User: An aspartate on my target, a colicin D immunity protein domain-containing protein, sits in an acidic patch where two helices of an 89-residue minibinder meet it.

Target: MGKQWWSSWVLAVTPYGVLLRLLIDGRISGEEFEVVFLPLYKKDSTQWSPEIFDVLDGLFADVDDFCSDPDLLIKVGGIDELELRRRATLAFERLSALAG

Starting binder: LTARARRRIFRHPRQQRQILKELKKDPKNEELKKAFIHLTRKTSNILDYPLLEGYNTDPKKITVEDLEEIFKKVLEQVEKRLEEEAAAQ

Model: That is target D64, contacted by R8 and H12 on binder helix 1 and K42 and I46 on helix 2. All structures here are computed, and every outcome comes from comparing predicted interfaces rather than from measurement.

User: Binder E22, on helix 1, forms a salt bridge with target K75. Is the E22Y variant predicted to bind more tightly than the start?

Model: No, less tightly. Tyrosine finds no lasting contact, so losing the charge pair probably explains it.

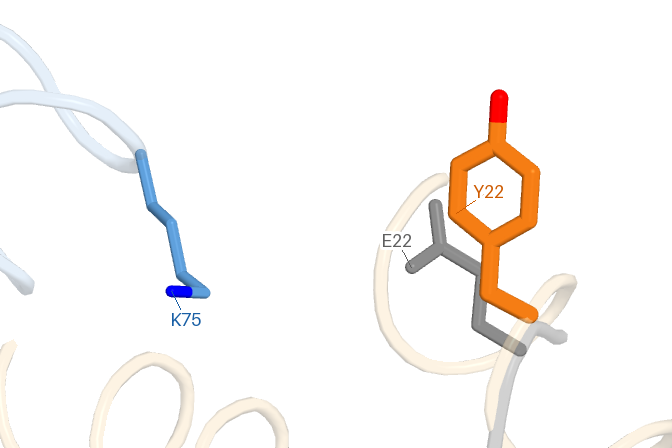
E22Y beside target K75, with the old side chain gray, the new one orange and target residues blue. Throughout, dashed lines are the polar contacts of just the one model drawn; the text goes by what most predictions agree on, which may be fewer bonds.

User: On helix 1, R4 grazes target G58 and A61, and R11 pairs with target D65. Does R4P+R11L improve or worsen predicted binding?

Model: It worsens it greatly, leaving no reliable placement of the binder. Proline may disrupt the helix and leucine cannot form a salt bridge, but their effects are inseparable here.

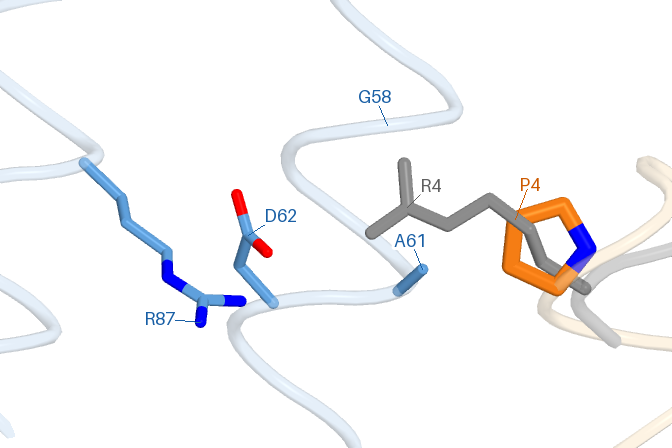
R4P with target G58, A61, D62 and R87.

User: Binder loop residue T2 hydrogen-bonds to and rests against target D57, while E31 on helix 2 brushes target L72. Classify the effect of T2S+E31L on predicted binding.

Model: Greatly increased, making this the incumbent, the design that subsequent mutations build on. Serine keeps the hydrogen bond, L31 lies against target D71, and binder I46 gains contact with target F60. Removing a negative charge near D71 plausibly helps, though neither mutation is tested alone.

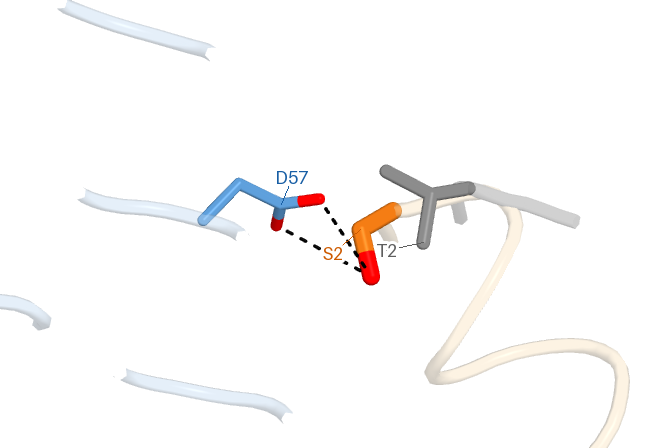
T2S with target D57.

User: K34, on helix 2, lightly touches target L72. Should the K34R variant bind more tightly than the incumbent?

Model: No, about as tightly in the prediction, so K34 stays. Arginine forms a salt bridge with target D69, without evident benefit.

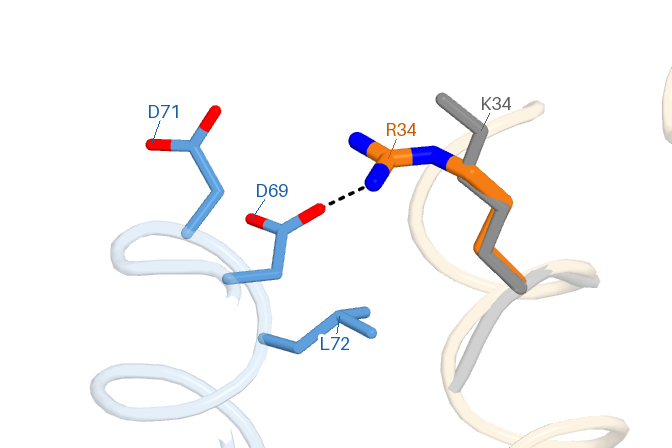
K34R with target D69, D71 and L72.

User: K24, on helix 1, has no stable target contact. Does K24E improve or worsen binding?

Model: It improves predicted binding and is kept. E24 makes no stable contact either, although binder K34 now pairs with target D69. The link between these changes is unclear.

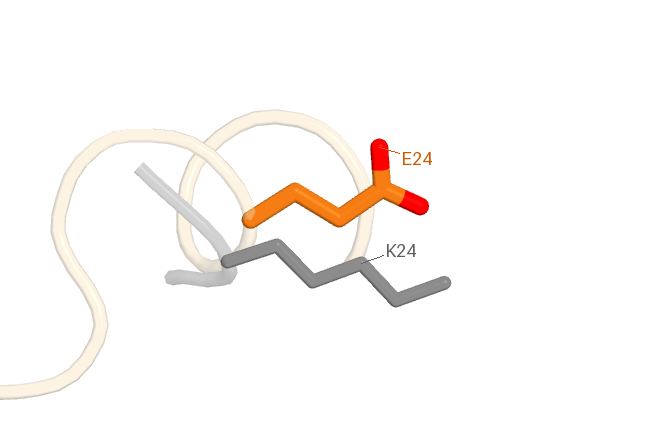
K24E, with no target residue near enough to draw.

User: Binder L31 rests on target D71, and binder K34 pairs with D69. How would you classify L31E+K34R?

Model: Predicted binding is greatly decreased. E31 has no steady partner, R34 only skims target L72, and binder R4 loses its contacts with target D54 and D57. Since K34R alone is neutral in an earlier design, the likelier culprit is glutamate returning near acidic D71.

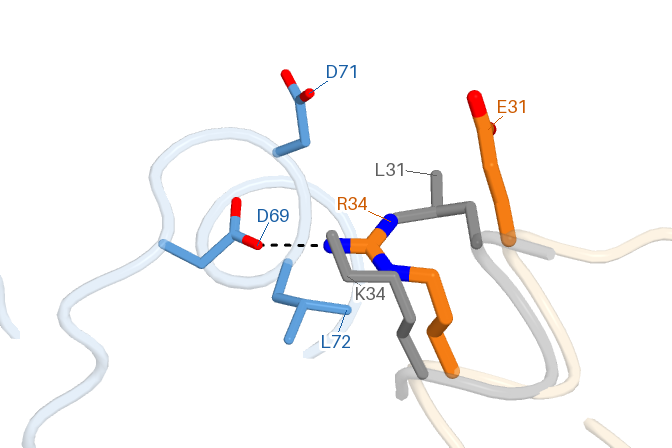
L31E+K34R with target D69, D71 and L72.

User: Binder R8 lies against target A61 and D64, forming a salt bridge with the latter. Does the R8H variant bind more tightly?

Model: Yes, it is predicted to, and it becomes the incumbent. Histidine retains both packing contacts and hydrogen-bonds to D64. A compact polar ring may fit here better than a long, flexible charged chain.

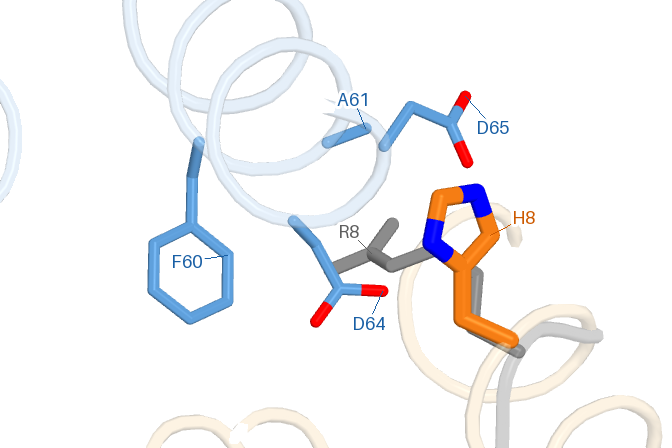
R8H with target F60, A61, D64 and D65.

User: Binder K34 now just grazes target D69 and L72. Does K34L improve or worsen binding?

Model: It worsens predicted binding. Leucine only brushes L72, and binder K42 loses a hydrogen bond to the target's D64 backbone. A positive charge near D69 may help even without a steady salt bridge, which fits arginine being tolerated.

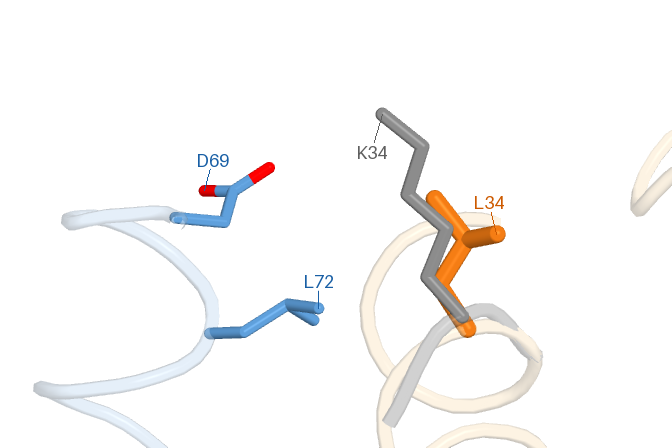
K34L with target D69 and L72.

User: N45, on helix 2, sits against target L38, with a backbone hydrogen bond to target K42. Classify the effect of N45D.

Model: Computed binding is decreased. Aspartate keeps those contacts and adds a salt bridge to target K42, but approaches negatively charged target E34. Binder R4 also loses target D54 and D57. These costs may outweigh the new pair.

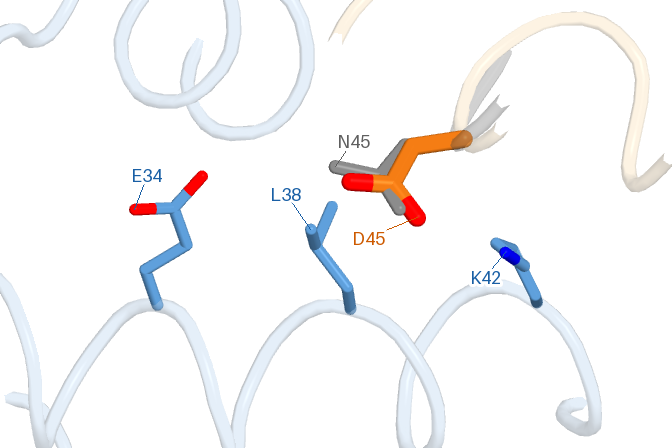
N45D with target E34, L38 and K42.

User: Binder L31 touches target D71, and binder N45 touches target L38 and K42. Is L31A+N45H expected to bind more tightly?

Model: No, far less tightly. Histidine preserves asparagine's contacts, but alanine loses D71, and binder K42 loses its bond to the target's D64 backbone. Lost leucine packing is a plausible cause, though histidine may contribute.

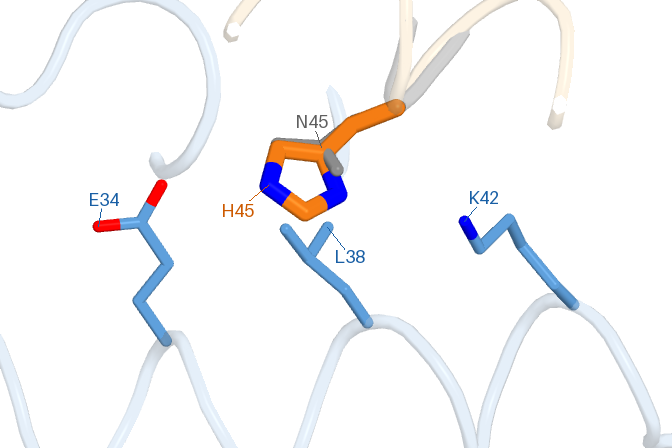
N45H with target E34, L38 and K42.

User: Binder S2 hydrogen-bonds to target D57. Can you tell me whether S2D improves or worsens binding?

Model: It sharply worsens modelled binding. Aspartate touches target F53 and D57, but trades the hydrogen bond for likely repulsion from D57. Binder R4 loses its salt bridges to target D54 and D57, and new packing of binder A5 against target F60 apparently cannot compensate.

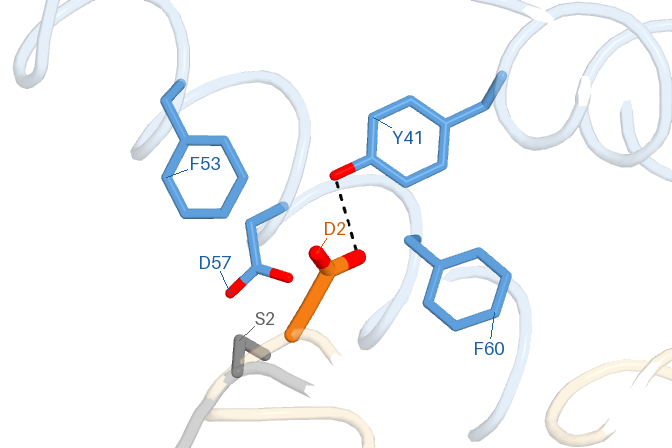
S2D with target Y41, F53, D57 and F60.

User: Binder H8 nestles against target A61 and D64 and hydrogen-bonds to D64. Is binding increased, decreased or unchanged with H8F?

Model: Greatly decreased, by prediction. Phenylalanine touches the same residues but cannot make the hydrogen bond, suggesting that D64 needs a polar partner, as histidine and arginine both provide.

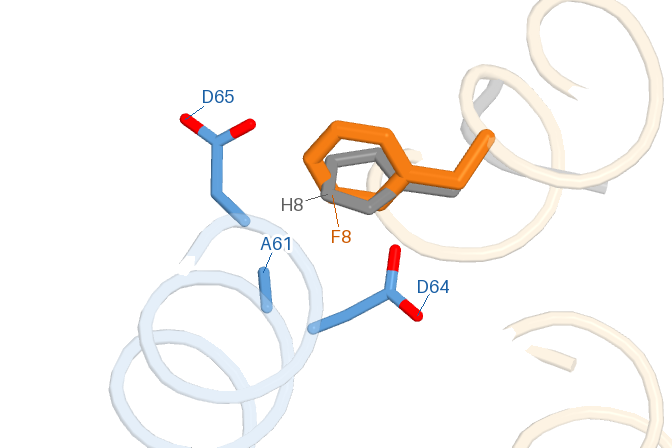
H8F with target A61, D64 and D65.

User: Returning to binder N45, beside target L38 and K42, does the N45E variant bind more tightly than the incumbent?

Model: No, predicted binding is weaker. Glutamate keeps both contacts and forms a salt bridge with target K42, but binder R4 loses target D57, and binder K42 loses its D64 backbone bond. As with aspartate, the added pair seems to cost contacts elsewhere.

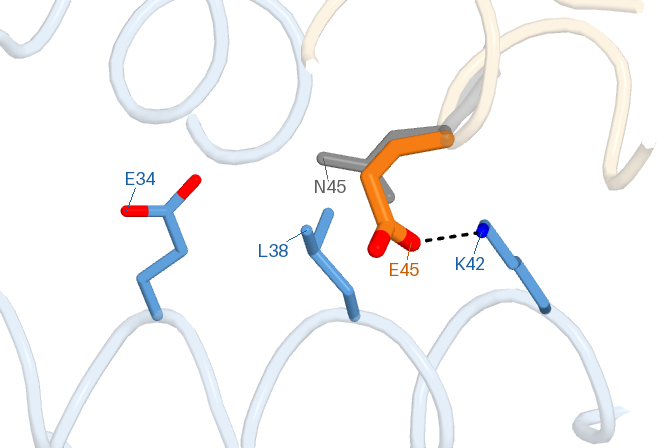
N45E with target E34, L38 and K42.

User: Binder K34 skims target D69 and L72, while binder N45 meets target L38 and K42. Does K34I+N45V improve or worsen binding?

Model: It worsens predicted binding severely, and no trustworthy arrangement emerges. Both new side chains branch near the backbone, which might destabilize helix 2, but neither can be singled out.

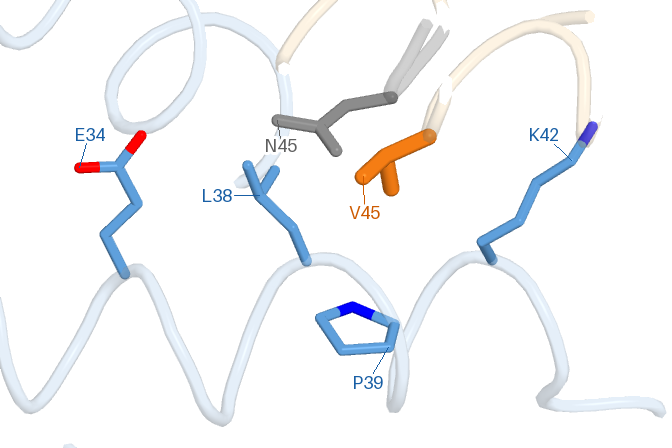
N45V with target E34, L38, P39 and K42.

User: Classify N45G, which removes the binder side chain resting on target L38.

Model: Expected binding is greatly decreased. The backbone bond to target K42 survives, but L38 packing disappears, as do binder R4's bridge to D57 and binder K42's bond to the D64 backbone. Lost packing and a floppier helix are likely reasons.

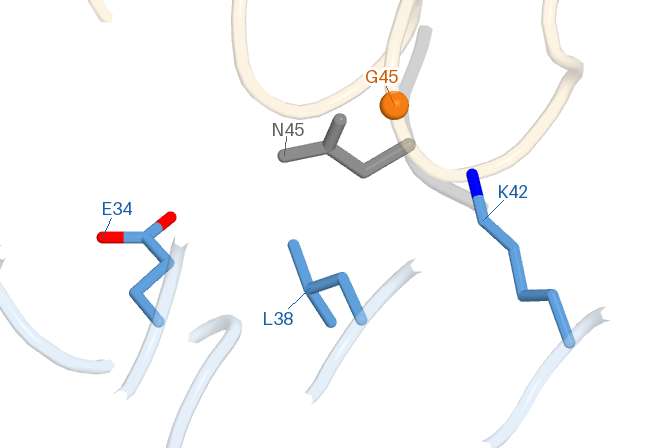
N45G with target E34, L38 and K42.

User: Binder K42 pairs with target E34, lies against D64 and hydrogen-bonds to the target backbone at V63, D64 and F66. Is the K42I variant predicted to bind more tightly?

Model: No, much less tightly. Of those contacts, only D64 packing remains. Binder R4 shifts from target D54 and D57 to D62, and binder N45 gains hydrogen bonds to target K42 and D64. These apparently cannot replace lysine's charged tip, which suits both a carboxylate and backbone oxygens.

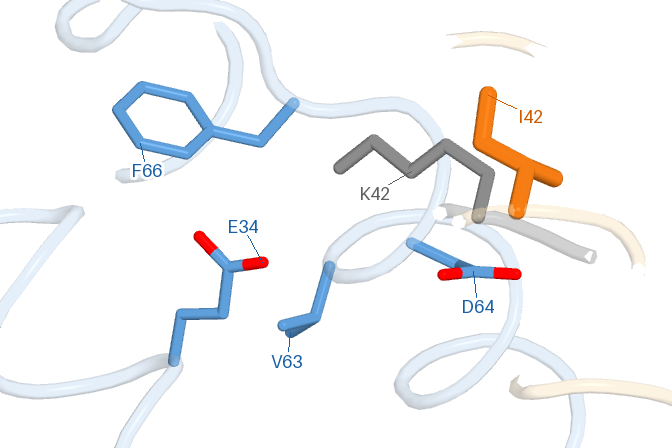
K42I with target E34, V63, D64 and F66.

User: Q15, on helix 1, hydrogen-bonds to the backbone of target V76. Does Q15I improve or worsen binding?

Model: It worsens computed binding. Isoleucine rests on V76, and helix 2 gains packing against target L72, K75 and V76, but the hydrogen bond goes, along with binder R4's hold on D54 and D57. The polar contacts seem worth more.

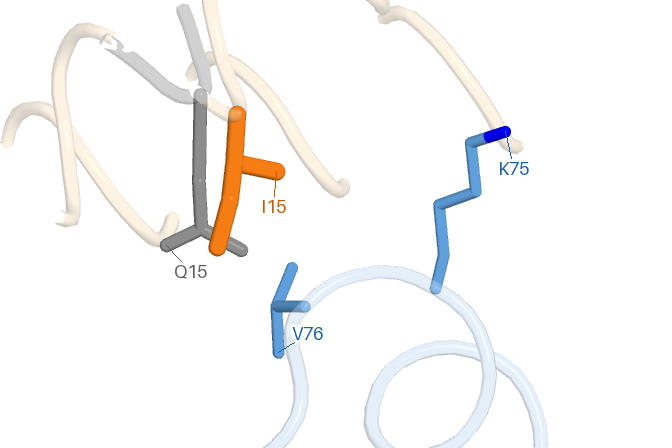
Q15I with target K75 and V76.

User: Which design comes out best, and what does this target want?

Model: The best carries T2S+R8H+K24E+E31L and is predicted to bind far better than the start, with a confidently modelled interface.

Final binder: LSARARRHIFRHPRQQRQILKELEKDPKNELLKKAFIHLTRKTSNILDYPLLEGYNTDPKKITVEDLEEIFKKVLEQVEKRLEEEAAAQ

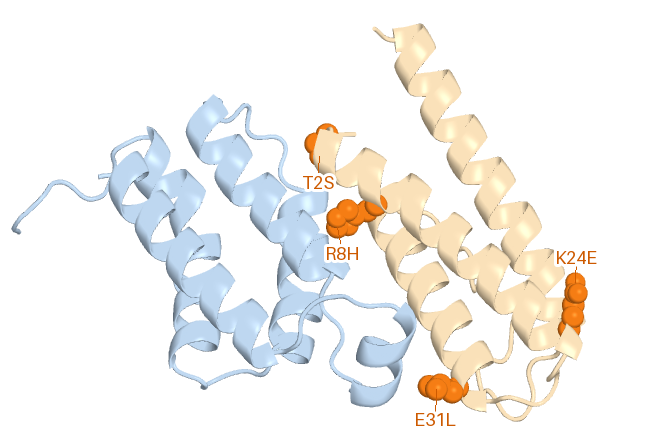
The final complex, with the target pale blue, the binder pale orange and the mutated side chains as orange spheres.

The predictions favor meeting this acidic surface with positive charges and hydrogen-bond donors. On the binder, that means lysine at 42 for target E34 and the nearby backbone, histidine at 8 for D64, a small hydroxyl side chain at 2 for D57, and glutamine at 15 for the V76 backbone. Binder R4 and R11 also pair with target aspartates, though neither is tested alone.

Around these, the predictions favor binder leucine at 31, lysine or arginine at 34, asparagine at 45, and glutamate at 22, facing target K75, and at 24, for unclear reasons. They disfavor acids at 2, 45 and probably 31, glycine at 45, and hydrophobic replacements for side chains that make polar contacts.